Mutating a minibinder against a NusB/RsmB/TIM44 domain-containing protein

The most distinctive residue of this site was a lysine on a target helix, with aspartates from separate binder helices and a phenylalanine gathered around it. The target was a NusB/RsmB/TIM44 domain-containing protein from Actinomycetota, possibly just one domain of it, and the binder was a 91-residue minibinder. All structures and binding changes here were computed predictions, and none was measured.

Target sequence: MKDFRTVSFETIFDANLNFEKVEVIKNKLAENQLLRCNQLIENTKNNSERILNSIETYSKNWSYNRIGKVEKCTLTLGISELIMNLTPKKVIISEWVKLTDIHSSESGAKFVNGILNSVSKEIE

Starting binder: SPPADEEFFKMFKILRQSDEFMKEHGIDEEELFREAEEVTERFLEKADLEDIEAFIYAVKEFLTLDLDEKNRRLAEMMLRLLEEAKRRREQ

Predicted complex (target, then binder):
Amino acid sequence: MKDFRTVSFETIFDANLNFEKVEVIKNKLAENQLLRCNQLIENTKNNSERILNSIETYSKNWSYNRIGKVEKCTLTLGISELIMNLTPKKVIISEWVKLTDIHSSESGAKFVNGILNSVSKEIE
Amino acid sequence: SPPADEEFFKMFKILRQSDEFMKEHGIDEEELFREAEEVTERFLEKADLEDIEAFIYAVKEFLTLDLDEKNRRLAEMMLRLLEEAKRRREQ
């Protein structure tokens, strides 16, 4: 059950969050999922400074460099999706927390959940 | 809304990670469907329309994927409960 969020995560993880190296995704997904995937990545590129600032603001006593790679990816894409505001906030948060739990840990998932919830309150 | 958040996230786990949920709780498919129905009913006792609509969105998005029979039946059952509750609130 591969979806646009999973492919977006895999893509930026493999690119080490270097969005300038990320090419337009042309396969791996059905057409509507490809569109959503590329929209999410493009929005992330266009809002990279805002997204980083949000992570640093809401991670409180944690420096960005201490945040694990999985959590960096899911926070970055999750905040990007919140900014797009095309999907209910609770669905966005639940999906990216799920991916964090799958690829990292329960504690990583709780960390991502806390930050995404804080950001979601700010956006609307 | 915050009052139904616990139920929302449990329902989400059941919907999106049903095999993991069954393994973690030591339950079979019949028990999974019972648990899903029970938590959905508790959710509906507390949830506002915004939370109900959000979960309906999640179920419909999940149903667009290529699902096995168990996940399709589970999602369809949860959707039915949510949409009926939404219709009753709109009257």

That lysine was the target's K90. The binder met the site mainly through helices 1 and 4. Each design made one binder mutation in the running best, initially the starting sequence.

Against the starting binder, D51Q was predicted to lose heavily on binding. In helix 4, D51 had rested against the target's K90 and formed a salt bridge with it, whereas glutamine hardly reached it. A neutral amide cannot balance a lysine's charge, which probably explained the drop.

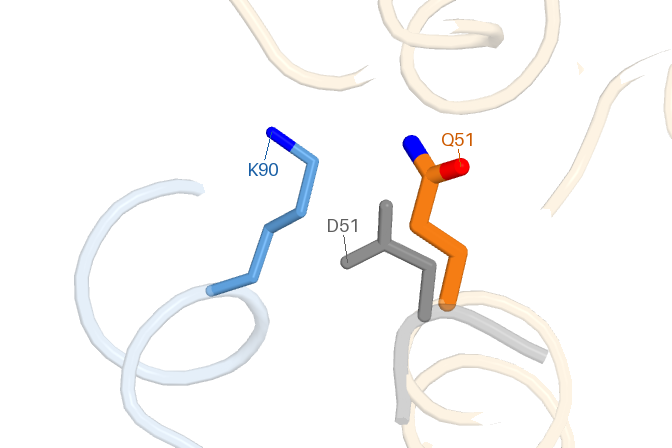
D51Q beside target K90, with the old side chain gray, the new one orange and target residues blue. Dashes in these pictures mark polar contacts in a single prediction; the text goes by what most predictions agree on, which may be fewer bonds.

With F9W, the binder was predicted to be tighter than the running best. This helix 1 phenylalanine had touched only the target's S94, while tryptophan also reached V97 and K98. Binder L65 picked up target Q33 too, so the larger ring's own contacts were not necessarily the cause. F9W was carried forward.

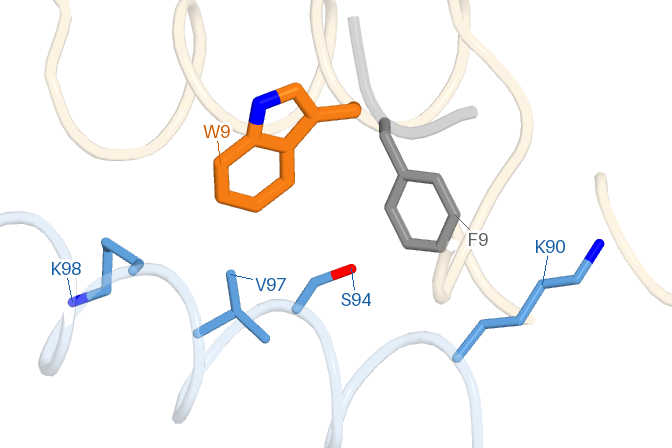
F9W with target K90, S94, V97 and K98.

The modelled interaction suffered badly with E61I. From helix 4, E61 had formed salt bridges with the target's R5 and R36, despite lying near the like-charged E95. The variant could not be placed on the target with confidence, so its contacts were unknown, but isoleucine plausibly left those arginines without a partner.

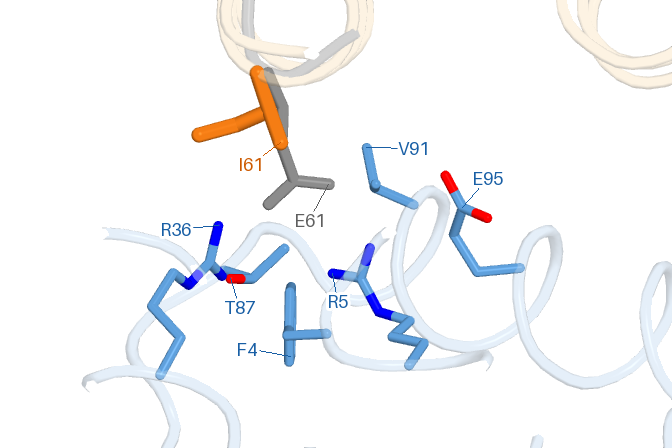
E61I laid onto the earlier design's pose, with target F4, R5, R36, T87, V91 and E95.

F8W came out ahead of the running best on predicted binding. In helix 1, F8 had leaned on the target's K90. Tryptophan kept that contact, added V91 and hydrogen-bonded to S94, while binder R16 settled against target E95. An indole offers a broader face and an NH donor that phenylalanine lacks, and both may have helped. The running best now carried F8W and F9W.

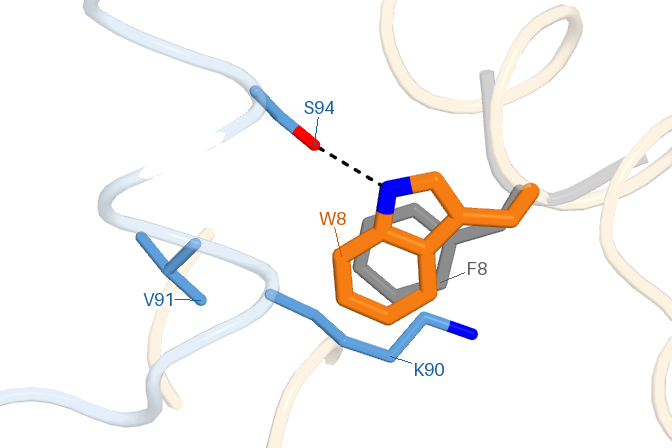
F8W with target K90, V91 and S94.

R16G left the binder looser in the prediction. R16, in helix 1, had made salt bridges with the target's D3 and E95, though it also sat close to the positive K98. Glycine merely grazed K98. Losing the acidic partners apparently outweighed any relief from repulsion, and glycine may also have weakened the helix.

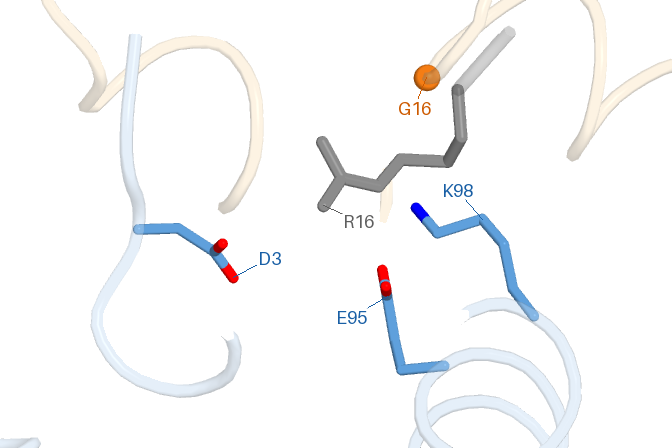
R16G with target D3, E95 and K98.

The computed interaction was essentially unaffected by D66S. This binder loop position only brushed the target's M1 with either side chain, so its charge seemed to contribute little. D66 stayed.

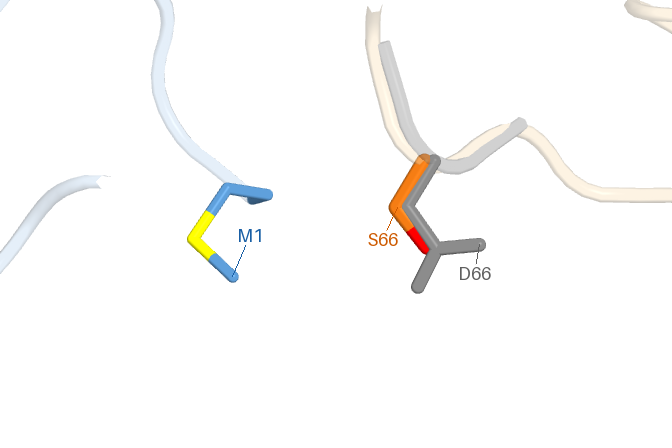
D66S beside target M1.

L65I roughly tied the running best on predicted binding. The loop leucine had lain against the target's D3 and Q33, and isoleucine kept D3 while exchanging Q33 for M1. The trade between similar hydrophobic side chains looked about even, and L65 was retained.

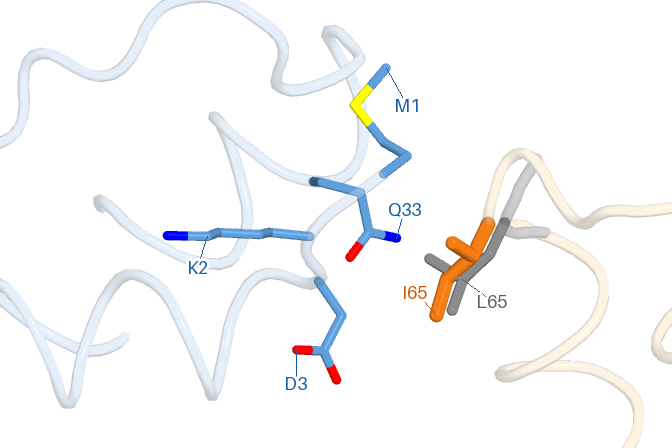
L65I with target M1, K2, D3 and Q33.

With Q17E, predicted binding was on par with the running best. Glutamine and glutamate both rested on the target's K98 from the loop after helix 1. Opposite charges might have paired, but no salt bridge appeared, and the mutation was not kept.

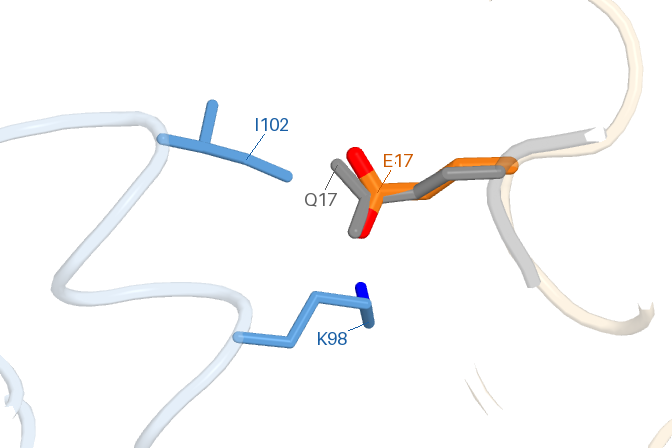
Q17E with target K98 and I102.

The modelled interaction hardly changed with W9A. In the running best, W9 covered the target's S94 and V97, while alanine made no lasting contact. The contacts did not explain this tie, which suggested that the ring was dispensable, at least with W8 present. W9 remained.

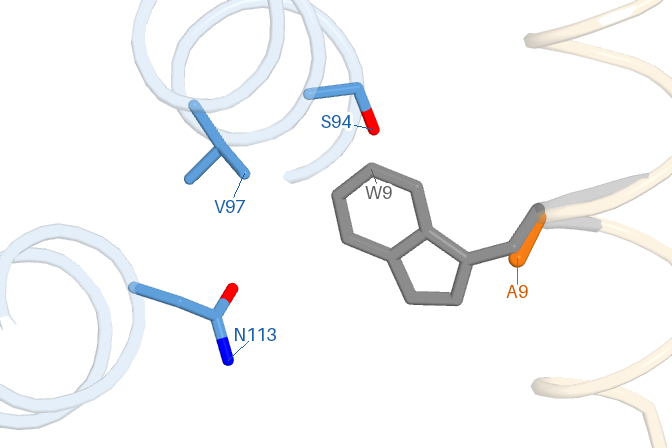
W9A with target S94, V97 and N113.

D66L drew about level with the running best on predicted binding. Leucine settled onto the target's M1, which aspartate had only skimmed. Elsewhere, binder P2 gained a backbone hydrogen bond to target K90 and binder P3 met target N117, but binder D5 lost its salt bridge to K90. These changes may have cancelled, and D66 again stayed.

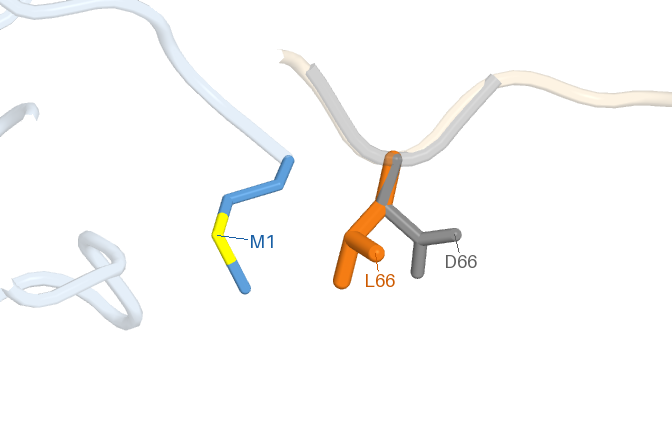
D66L beside target M1.

F12I made the binder looser by prediction. From helix 1, F12 had spanned the target's S94, E95 and K98, whereas isoleucine held only S94. Binder W9 and R16 came to rest on K98, binder Q17 reached target I102, and binder E61 no longer crowded E95, yet this did not compensate. The flat ring probably covered the carbon portions of those long polar side chains better than a short, branched residue could.

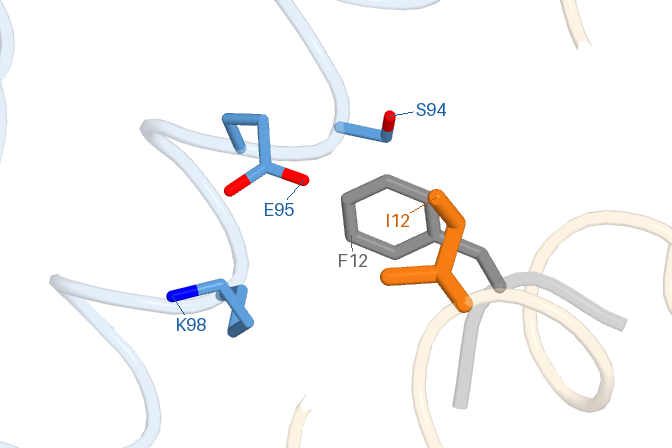
F12I with target S94, E95 and K98.

The predicted interaction suffered with L65H. Histidine kept the loop's contact with target D3 but lost Q33, and binder R16 stopped packing against target E95. Isoleucine had given up Q33 without penalty while gaining M1, so the trouble may have been a more polar ring that found no replacement contact.

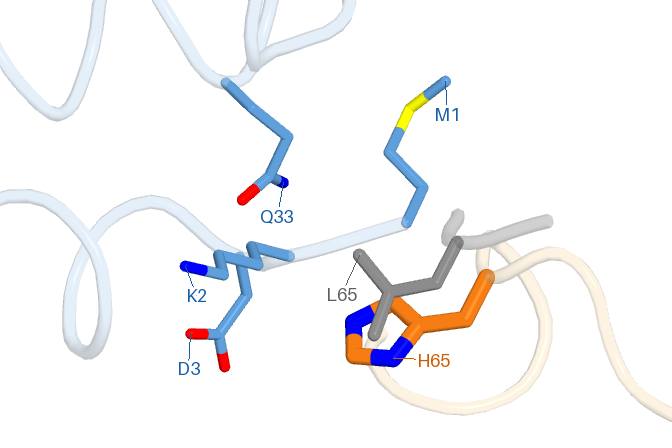
L65H with target M1, K2, D3 and Q33.

Against the running best, A54L lost on computed binding. The helix 4 alanine had sat on the target's P88, and leucine reached K90 as well. Binder R16, Q17 and F62 gained contacts with target K98, I102 and M1, respectively. However, binder D5 lost its salt bridge to K90, W8 came off target V91, and Y57 lost its hydrogen bond to target T87. The added bulk seemed to shift the binder out of a close fit.

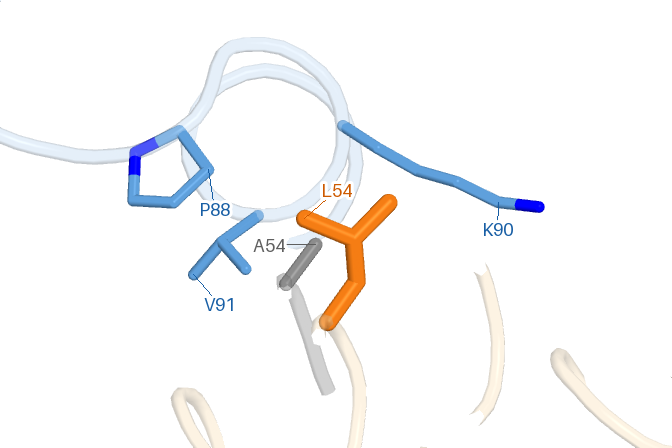
A54L with target P88, K90 and V91.

With R16I, the binder was predicted to be much looser. Isoleucine lay against the target's K98, and binder Q17 gained target I102, but the salt bridges to D3 and E95 were gone. As with glycine, the missing charge was the likely cause, although the contacts did not show why isoleucine cost more.

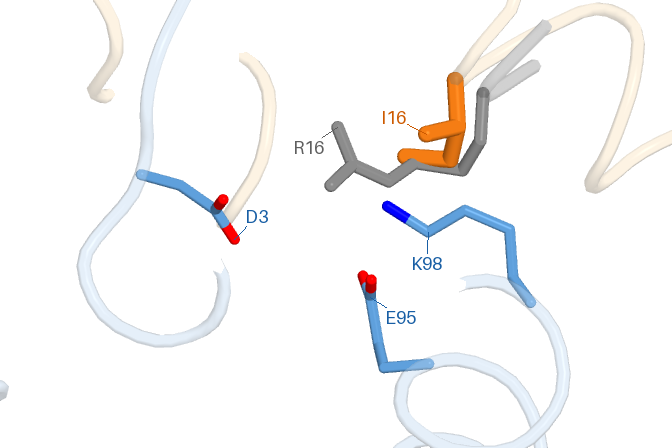
R16I with target D3, E95 and K98.

E61N weakened the modelled interaction. The shorter, neutral asparagine held no persistent target contact where glutamate had bridged R5 and R36. The loss was milder than with isoleucine, but together they suggested that this position needed a negative charge and that polarity alone was insufficient.

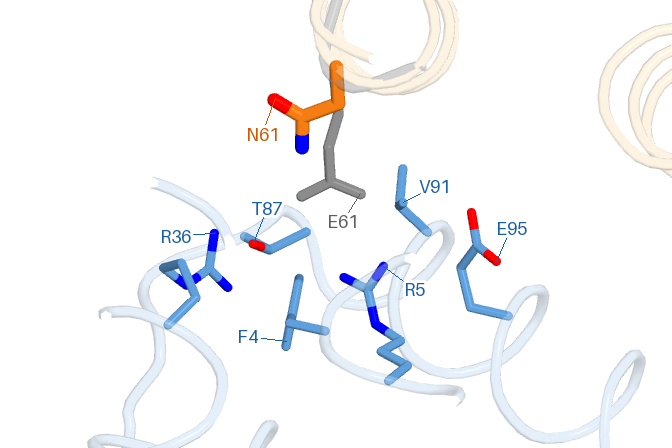
E61N with target F4, R5, R36, T87, V91 and E95.

W9D finished about even with the running best on predicted binding. Aspartate gave up the contacts with target S94 and V97 and formed no stable ones of its own. Like alanine, it pointed to a tolerant position and left the earlier gain from F9W without a clear explanation. It was not carried forward.

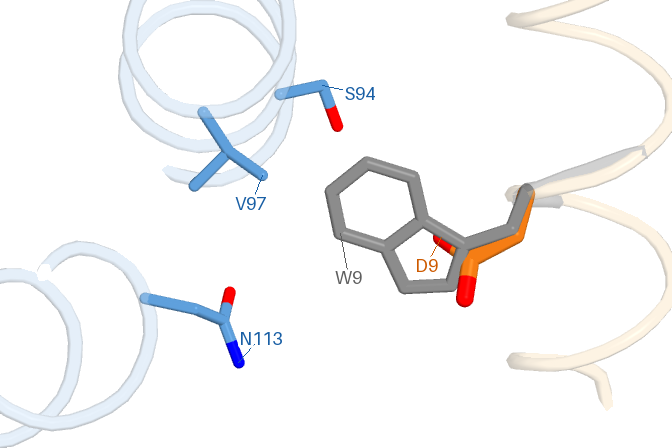
W9D with target S94, V97 and N113.

The best design overall was the starting binder with F8W and F9W. Its predicted binding was far better than at the start, and its interface was modelled with confidence.

Final binder: SPPADEEWWKMFKILRQSDEFMKEHGIDEEELFREAEEVTERFLEKADLEDIEAFIYAVKEFLTLDLDEKNRRLAEMMLRLLEEAKRRREQ

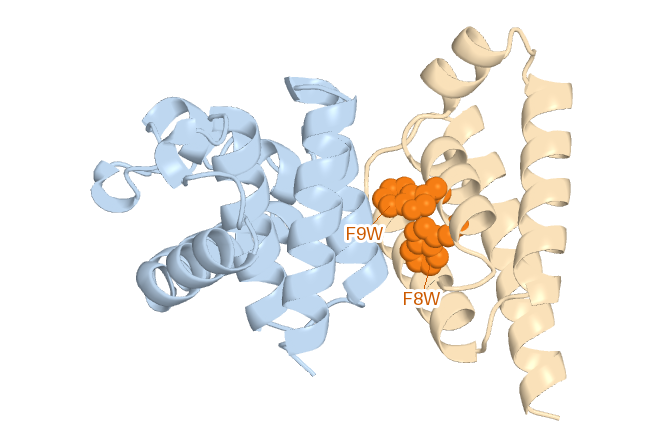
The whole final complex, with the target pale blue, the binder pale orange and the side chains changed by F8W and F9W as orange spheres.

For this target, the predictions favored matched charges above all: aspartate at binder position 51 for target K90, glutamate at 61 for target R5 and R36, and arginine at 16 for target D3 and E95. Every uncharged replacement tried at those positions lowered predicted binding.

They also favored aromatic rings along the target helix, with tryptophan at binder position 8 against K90, V91 and S94, and phenylalanine at 12 across S94, E95 and K98. A small alanine suited position 54 against target P88, and leucine or isoleucine suited 65 near target D3. Binder D5, Y57 and A58 also contacted the target but were never varied, while positions 17 and 66, and 9 once W8 was present, tolerated the mutations tried. What the predictions argued against was neutralizing the charges at 16, 51 or 61, trading the ring at 12 for isoleucine, adding bulk at 54, or putting histidine at 65.